# Editing an antibody against the BRCT domain of a DNA ligase

The target is the BRCT domain of DNA ligase from Synechocystis sp. The site engaged by the binder, an antibody Fv, spans helices rich in leucine and glutamate, a leucine on a strand, and neighbouring loops.

Target sequence: TDSGKLKGKTFVLTGTLPNLSRLEAQELIEQSGGKVTSSVSTKTDYVLLGDKPGSKAAKAESLGIKLLSEAEFLQLLEP

Starting design: VH: EVQLVQSGAEVKKPGESLKISCKGSGYTSDLFTVGWVRQMPGKGLEWMGDILWVLLRAYYSEKFKVQVTISADKSISTAYLQWSSLKASDTAMYYCARIDLPYTPAVDYWGQGTLVTVSS VL: DIVMTQTPLSLSVTPGQPASISCRSSQSLLDYFGKNFFHWYLQKPGQSPQLLIYEGSNRYEGVPDRFSGSGSGTDFTLKISRVEAEDVGVYYCMQSLQRPYTFGQGTKVEIK

The two are predicted to dock like this:
């Protein structure tokens, strides 16, 4: 129940996740101390990436931003 | 390990309400979803909807969205499927099904099923 | 909704002979990371479904090695190298890439 596991981490969400809506992923990130922004930048720590992710995936790759699957994201939330 | 135990068979009349349950044991986190799967007599499997345990957020297939309510009580590890007004066409076997989201994107545990019979 | 189409819908097999079941999805089930959100289940007579193969090709714990899954994207195949009496039942494919999750129609496997 460590609500600070993502403290100081910035996420961008893109695409359709298999189990979480965008709102729910944002809720889990924020409950864990993280932040969600709308654009990928050099300040972005992670892109949480679902199906059909559009241009944000390519931008994240070009800037070297780590891409997470939903499963990998949820593994970050485990104790 | 994880077990899902469902409430017993039901015989009902059209228009009656019903709430069936799926009690879990062995849960080690709340990062999973519990779904409800309908199997009409002699037919295949249909995903009705599910509840995301960590947030208690329910999702519905469009076909079932106005027909049923999915809910849960975390304090007793129990998920529910509920009808306010049963129809004869609701006669079916109903399974609860768990997906452990961080690891296996498939149903890894199934309940034993609850047979619901709706007849006049 | 993603439509899952199984063929054949019924299969009668001599004991000890191989069996093959196909499932096609209406859109790709392969995610950006190379994972297929596609699974096979067996429902034996009178029982709940049980997981056989997850993510297209991974055999679930306790499943005999005569079961194998292959394919990617839209086309998937389940093979049973030598059918045994305990393999009788209905086989279902399932996608879990997006809600609502959907199953194929089922393939009934019988011994002749």
């Amino acid at each position: 129940t460590d609500s600070g596991k993502l403290k100081g981490k910035t996420f961008v969400l893109t695409g359709t996740l298999p189990n979480l809506s965008r709102l729910e992923a944002q809720e889990l990130i924020e409950q864990s101390g993280g932040k969600v922004t709308s654009s990928v930048s050099t300040k972005t720590d992670y892109v949480l990436l679902g199906d059909k992710p559009g241009s944000k995936a390519a931008k994240a790759e070009s800037l070297g931003i780590k891409l997470l699957s939903e499963a990998e994201f949820l593994q970050l939330l485990e104790p | 390990e994880v077990q899902l135990v469902q409430s017993g068979a039901e015989v009902k009349k059209p228009g009656e309400s019903l709430k069936i349950s799926c009690k879990g044991s062995g849960y080690t986190s709340d990062l999973f979803t519990v779904g409800w799967v309908r199997q009409m007599p002699g037919k295949g499997l249909e995903w009705m909807g599910d509840i995301l345990w960590v947030l208690l957020r329910a999702y519905y297939s469009e076909k079932f969205k106005v027909q049923v309510t999915i809910s849960a009580d975390k304090s007793i590890s129990t998920a529910y499927l509920q009808w306010s007004s049963l129809k004869a066409s609701d006669t079916a076997m109903y399974y609860c099904a768990r997906i452990d989201l961080p690891y296996t994107p498939a149903v890894d545990y199934w309940g034993q099923g609850t047979l619901v019979t709706v007849s006049s | 909704d993603i439509v899952m189409t199984q063929t054949p819908l019924s299969l009668s097999v001599t004991p000890g002979q191989p069996a093959s079941i196909s499932c096609r999805s209406s859109q790709s089930l392969l995610d950006y990371f190379g994972k297929n959100f596609f699974h096979w289940y067996l429902q034996k007579p009178g029982q709940s479904p049980q997981l056989l193969i997850y993510e297209g090709s991974n055999r679930y714990e306790g499943v005999p090695d005569r079961f194998s899954g292959s394919g990617s994207g839209t086309d998937f195949t389940l093979k049973i190298s030598r059918v045994e009496a305990e393999d009788v039942g209905v086989y279902y494919c399932m996608q879990s890439l997006q809600r609502p999750y959907t199953f194929g129609q089922g393939t009934k496997v019988e011994i002749k």

All structures and binding effects here are model predictions, and experiments might show something different. Residues are numbered sequentially along each chain, not by an antibody scheme. Each candidate is made from, and compared with, the best design so far, called the parent.

## 1. Light-chain F33M

What does light-chain F33M do in CDR-L1, where the phenylalanine lies against target L49, L67, L68 and S69?

Predicted affinity decreases, and the parent stays. Methionine keeps only the contact with target L49, suggesting that a flexible chain covers this leucine patch less well than a broad ring.

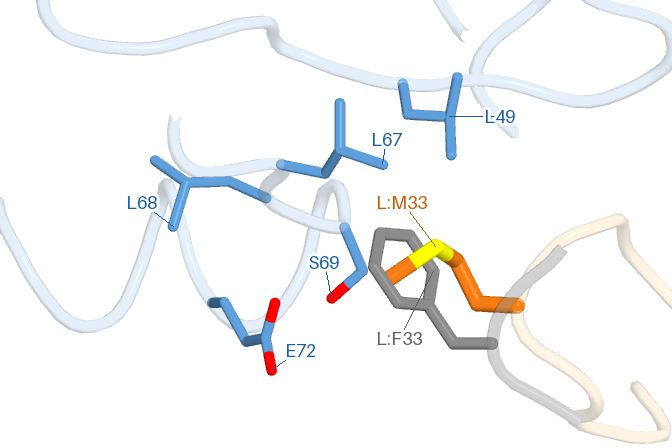
Light-chain F33M near target L49, L67, L68 and S69, with the old side chain gray, the new one orange and target residues blue. Only one of the repeated predictions is pictured each time, with dashes for its possible hydrogen bonds; only those that persist from model to model count as bonds in the text.

## 2. Light-chain Y101F

In CDR-L3, light-chain Y101 hydrogen-bonds to target N19. What happens when Y101F removes its hydroxyl?

The edit is computed to be favorable, and this candidate becomes the parent. Phenylalanine only grazes target P18 and N19. The hydrogen bond appears dispensable, though the contacts do not explain the gain.

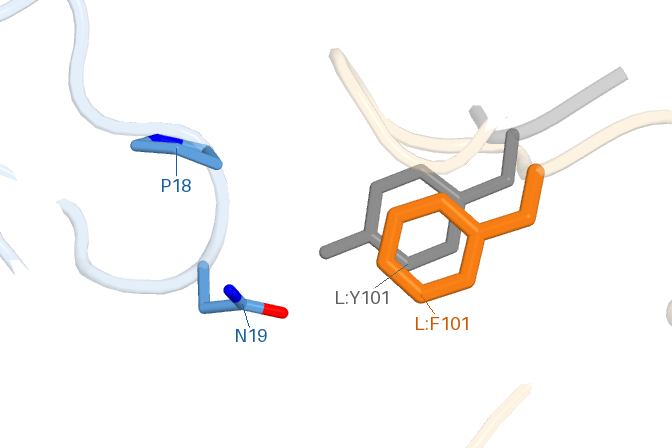
Light-chain Y101F beside target P18 and N19.

## 3. Light-chain F101L

How does light-chain F101L fare, replacing the ring that grazes target P18 and N19?

The candidate is expected to be a stronger binder and is carried forward. Leucine makes no lasting contact with the target, so a smaller side chain may simply fit this position more easily.

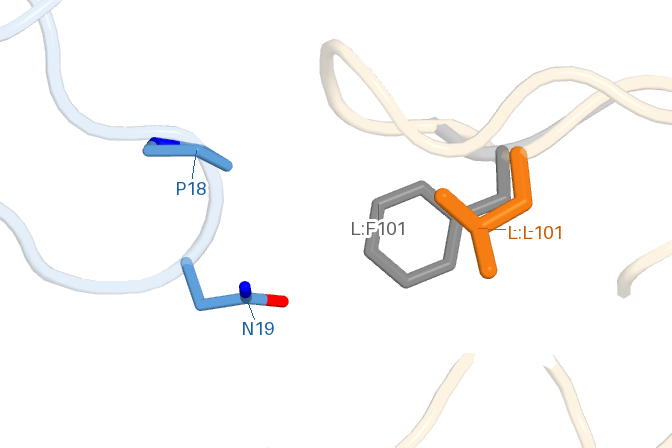
Light-chain F101L with target P18 and N19.

## 4. Light-chain Y32L and Q98M

Light-chain Y32 in CDR-L1 touches target L49, P53, A57 and L67 and hydrogen-bonds to E61, while light-chain Q98 in CDR-L3 brushes target P18. What comes of Y32L with Q98M?

Predicted affinity is about the same, so the parent stays. Leucine retains target L49 and P53, and methionine still brushes P18. The retained hydrophobic contacts may suffice, or the edits may offset each other.

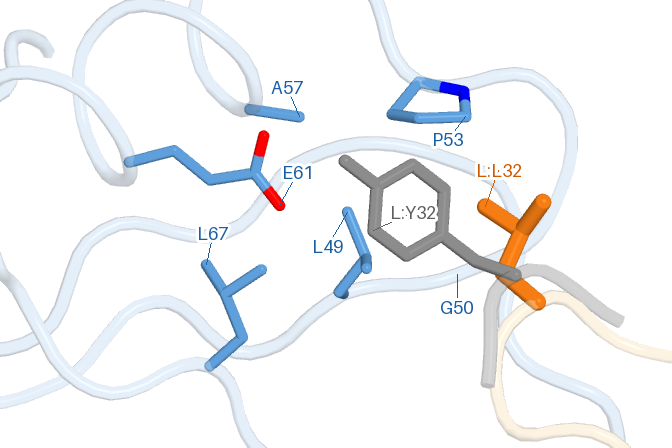
Light-chain Y32L among target L49, P53, A57, E61 and L67.

## 5. Heavy-chain R57S and light-chain L101H

Heavy-chain R57 in CDR-H2 forms salt bridges with target E24 and E27, whereas light-chain L101 has no stable target partner. What follows from R57S with L101H?

Predicted affinity increases, and both edits enter the parent. Serine touches and hydrogen-bonds to target E24, and histidine hydrogen-bonds to target N19. Heavy-chain L52 now reaches target E24, and light-chain L97 meets target D51. Heavy-chain Y59 loses its hydrogen bond to target E24, while heavy-chain L31 and P102 lose packing against target E78 and Q75, respectively.

Compact polar side chains may let the loops settle better against these polar partners, but neither edit can be credited alone.

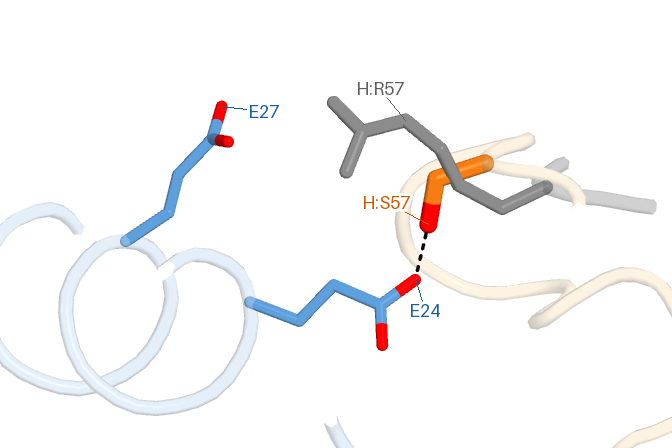
Heavy-chain R57S beside target E24 and E27.

## 6. Heavy-chain L101H and Y103N

In CDR-H3, heavy-chain L101 rests against target N19 and L74, and heavy-chain Y103 touches and hydrogen-bonds to target E78. How do L101H and Y103N fare together?

The pair is computed to be unfavorable and is dropped. Histidine keeps the leucine's partners and adds a hydrogen bond to target N19, but asparagine scarcely reaches E78. Heavy-chain L31 and P102 regain their lost packing. The cost may come from removing the tyrosine, from placing a polar ring against target L74, or both.

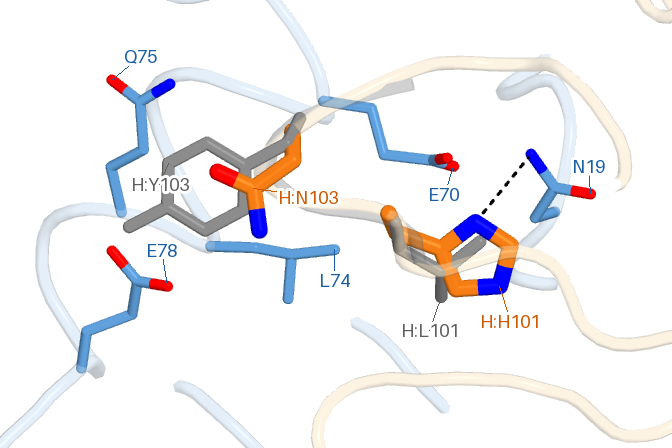
Heavy-chain L101H and Y103N near target N19, L74 and E78.

## 7. Light-chain Q98E

Light-chain Q98 only brushes target P18. Does adding a negative charge through Q98E matter?

The edit is computed to be roughly neutral and is not kept. Glutamate makes the same faint contact, probably too peripheral for its charge to count.

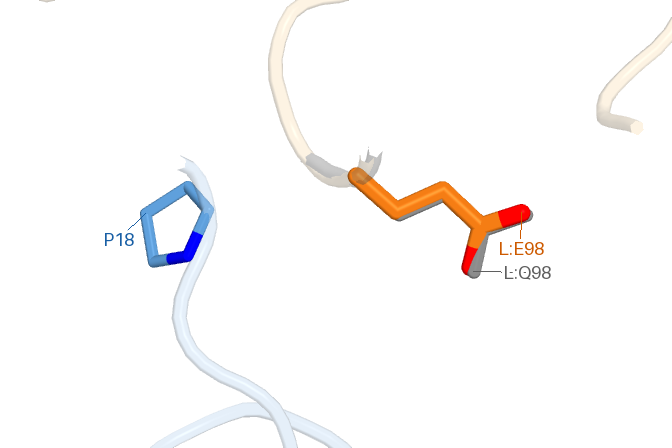
Light-chain Q98E next to target P18.

## 8. Heavy-chain L52Y and light-chain Y32F

Heavy-chain L52 in CDR-H2 meets target L20 and E24. Light-chain Y32 covers target L49, P53, A57, E61 and L67, hydrogen-bonding to E61. What is the effect of L52Y with Y32F?

This candidate is expected to be a weaker binder, so the parent stands. The new tyrosine touches target L20 and L28, the phenylalanine keeps only target L49 and L67, and heavy-chain L31 regains target E78. Either added bulk in the heavy chain or lost light-chain contacts could be responsible.

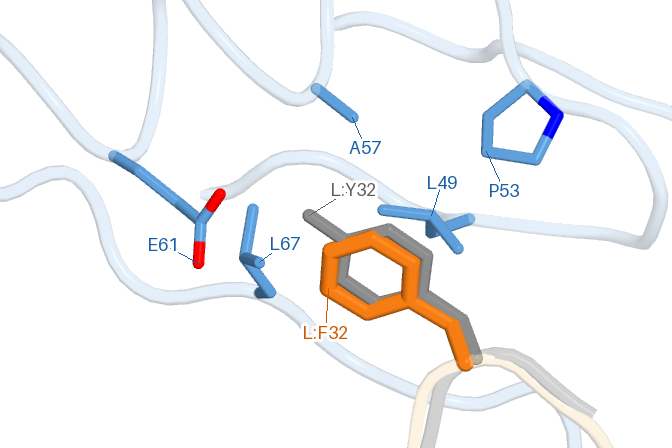
Light-chain Y32F among target L49, P53, A57, E61 and L67.

## 9. Light-chain Q27E

What does light-chain Q27E change in CDR-L1, where the glutamine lightly touches target D51 and K52?

Predicted affinity hardly moves, and the parent stays. Glutamate forms a salt bridge with target K52 but sits near the negative D51, so attraction and repulsion may cancel. Light-chain Q98 also gains a hydrogen bond to target D51.

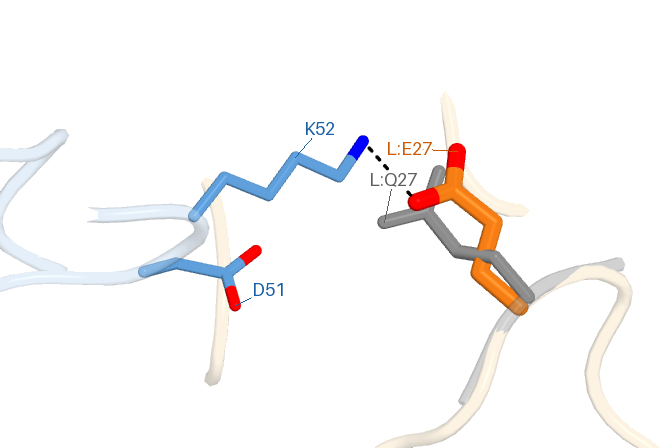
Light-chain Q27E beside target D51 and K52.

## 10. Light-chain R99K

Light-chain R99 in CDR-L3 lies along target N19 and L20 and hydrogen-bonds to the N19 backbone. How does R99K compare?

It is expected to bind about as well and is not adopted. Lysine loses target L20 but keeps both interactions with N19, and heavy-chain Y103 picks up target Q75. Either long hydrogen-bond donor seems able to serve the backbone.

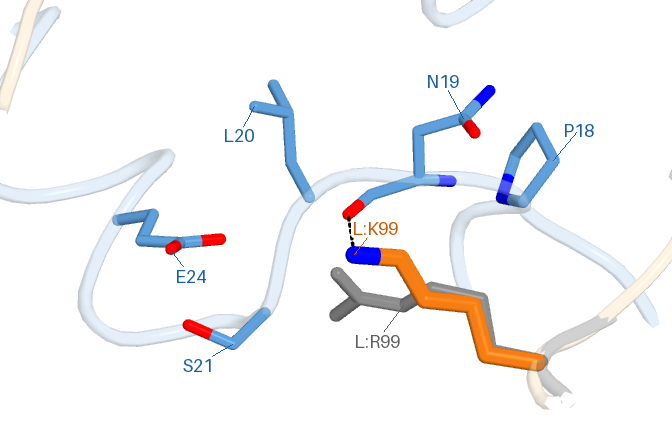
Light-chain R99K near target P18, N19 and L20.

## 11. Light-chain L97T

In CDR-L3, light-chain L97 leans against target D51. What happens with the smaller, more polar side chain of L97T?

Predicted affinity stays level, leaving the parent in place. Threonine only skims target L17, P18 and D51, which suggests that the leucine's contact with the aspartate contributes little.

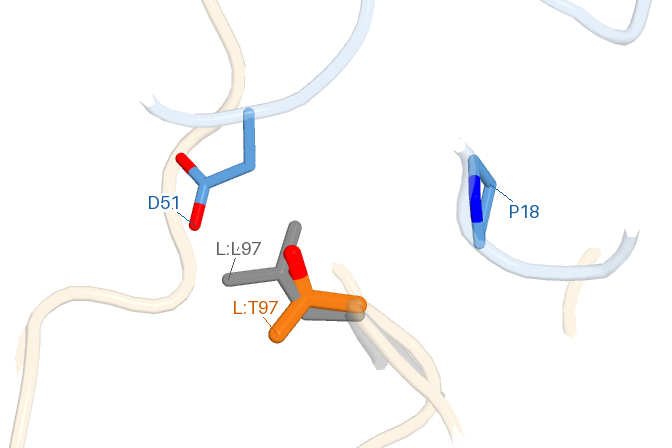
Light-chain L97T with target P18 and D51.

## 12. Heavy-chain L52N and light-chain F33L

Heavy-chain L52 contacts target L20 and E24, and light-chain F33 spans target L49, L67, L68 and S69. What results from L52N with F33L?

Predicted affinity decreases sharply, and both edits are discarded. Asparagine hardly reaches target L20 and E24, and the new leucine keeps only target S69. The antibody shifts on the target, with heavy-chain L31 losing target L74 and light-chain Y32 losing target A57 and L67. Shrinking or polarizing both hydrophobic contacts probably unseats it, though each edit's share is unknown.

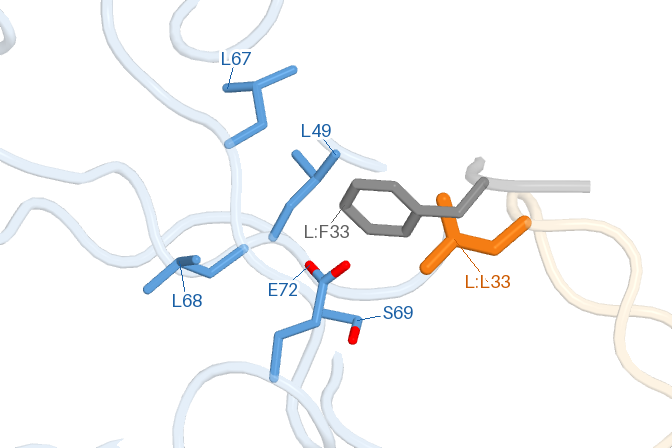
Light-chain F33L near target L49, L67, L68 and S69.

## 13. Heavy-chain L101M

How does heavy-chain L101M fare where the leucine touches target N19 and L74?

The computed effect is negligible, so the parent remains. Methionine keeps both partners and adds target L20, while heavy-chain Y103 gains target Q75. Either hydrophobic side chain appears to fill this space adequately.

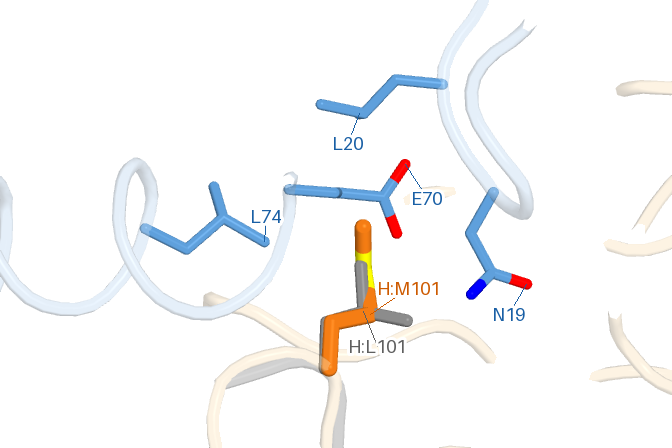
Heavy-chain L101M among target N19, L20 and L74.

## 14. Heavy-chain L55R

Heavy-chain L55 in CDR-H2 sits against the helical target residues E24, E27 and L28. What does the positive charge of L55R bring?

Predicted affinity is essentially unchanged, and the edit is left out. Arginine touches target E27 and L28, forming a salt bridge with E27 and a hydrogen bond to Q31. These bonds may only repay the lost E24 contact and the cost of drawing a charge out of water.

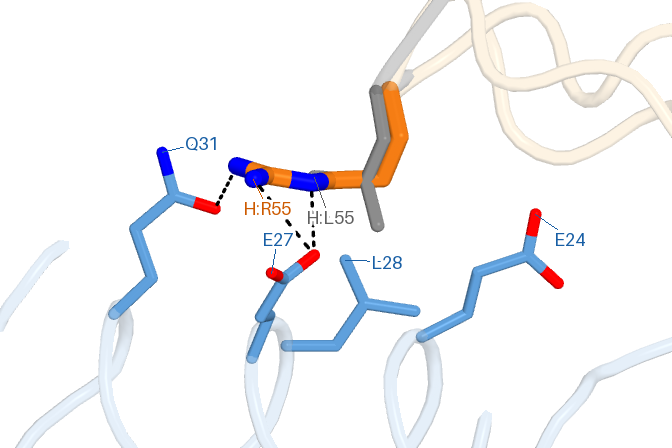
Heavy-chain L55R beside target E24, E27, L28 and Q31.

## 15. Heavy-chain L31I

In CDR-H1, heavy-chain L31 meets target L74 and L77. Does the different branching of L31I matter?

The candidate is expected to be a comparable binder, and the parent stays. Isoleucine holds both leucines and adds target E78, while heavy-chain P102 and Y103 gain packing against target Q75. Hydrophobic character seems to count more here than exact shape.

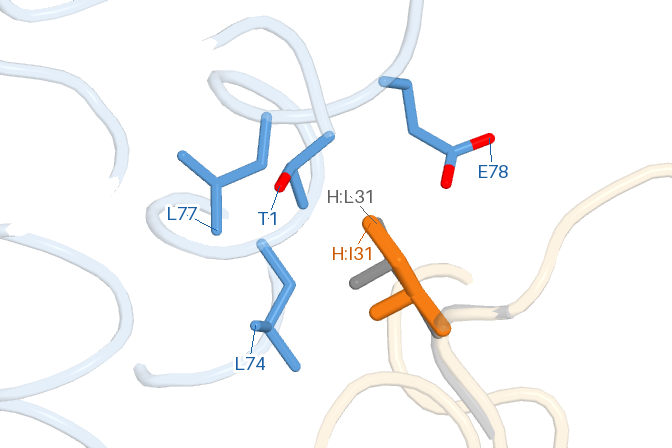
Heavy-chain L31I near target L74, L77 and E78.

## 16. Light-chain F37S

Light-chain F37 in CDR-L1 rests on target P18. What happens when F37S removes the ring?

Predicted affinity holds about steady, and the edit is not carried forward. Serine has no persistent target contact, and heavy-chain Y103 gains target Q75. The ring's contact with the proline is apparently dispensable.

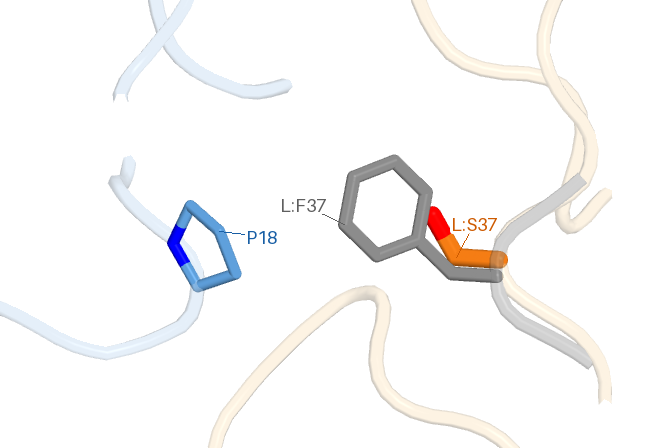
Light-chain F37S next to target P18.

## 17. Light-chain Y32F

What does light-chain Y32F do alone, given that the tyrosine touches target L49, P53, A57, E61 and L67 and hydrogen-bonds to E61?

It is computed to be about neutral, so the parent is retained. Phenylalanine contacts only target L49 and L67, implying that the hydrogen bond adds little. This points to heavy-chain L52Y, alone or in combination, as the likely liability in candidate 8.

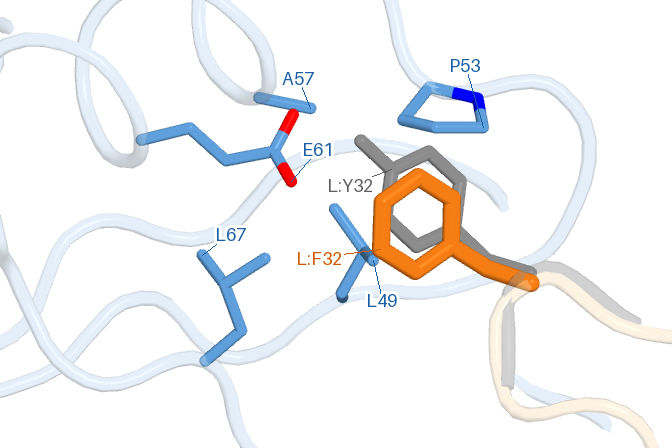
Light-chain Y32F with target L49, P53, A57, E61 and L67.

## 18. Light-chain L97F

How does light-chain L97F fare, putting a ring where leucine touches target D51?

Predicted affinity is much the same, and the parent stays. Phenylalanine keeps that contact, while light-chain Y32 loses target P53 and A57. An aspartate probably offers little to a larger hydrophobic surface.

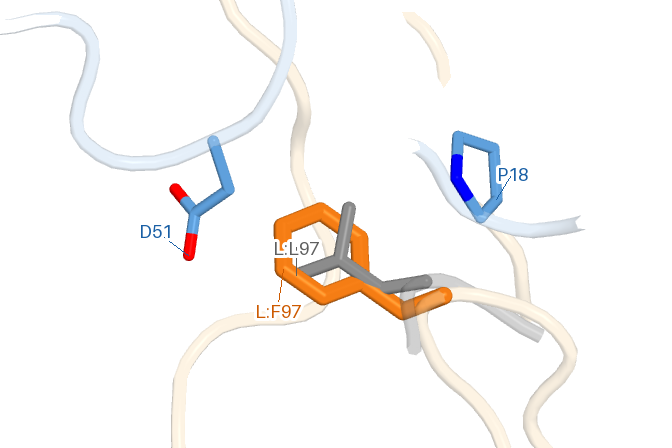
Light-chain L97F beside target P18 and D51.

## Which design comes out best?

Candidate 5 is the best overall and is expected to be a far stronger binder than the start, with a confidently modelled interface. Its net edits are heavy-chain R57S and light-chain Y101H.

Final design: VH: EVQLVQSGAEVKKPGESLKISCKGSGYTSDLFTVGWVRQMPGKGLEWMGDILWVLLSAYYSEKFKVQVTISADKSISTAYLQWSSLKASDTAMYYCARIDLPYTPAVDYWGQGTLVTVSS VL: DIVMTQTPLSLSVTPGQPASISCRSSQSLLDYFGKNFFHWYLQKPGQSPQLLIYEGSNRYEGVPDRFSGSGSGTDFTLKISRVEAEDVGVYYCMQSLQRPHTFGQGTKVEIK

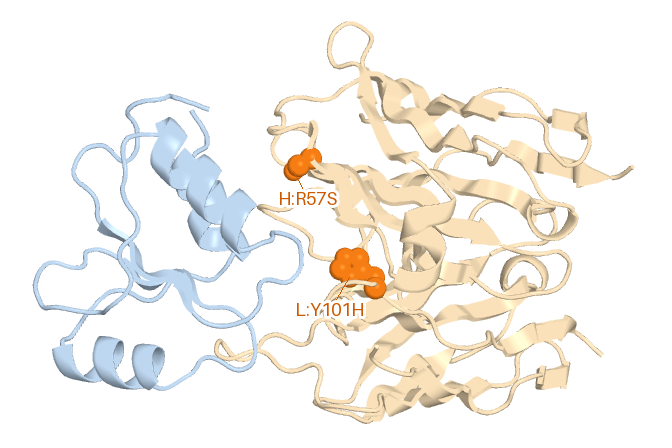
The final complex, with the target pale blue, the binder pale orange and side chains that differ from the start as orange spheres.

## What does this target want from a binder?

The predictions favor hydrophobic cover for the target's leucines. The clearest case is an aromatic ring at light-chain 33, over target L49, L67 and L68. Leucine at heavy-chain 52 also appears preferred against target L20, although its replacements come only in paired edits. Heavy-chain V54 and L55 cover target L28, and medium-sized hydrophobic side chains at heavy-chain 31 and 101 suit target L74.

For the polar contacts, the predictions favor serine at heavy-chain 57 together with histidine at light-chain 101, facing target E24 and N19. Arginine or lysine at light-chain 99 serves the target N19 backbone, while heavy-chain P102 and Y103 engage target Q75 and E78.

The modelled results argue against methionine at light-chain 33, tyrosine at light-chain 101, and heavy-chain L101H combined with Y103N. Extra bulk at heavy-chain 52 is suspect, and heavy-chain L52N with light-chain F33L is the most costly change. Light-chain 27, 32, 37, 97 and 98 and heavy-chain 55 tolerate the edits tried, and an added salt bridge does not by itself raise predicted affinity.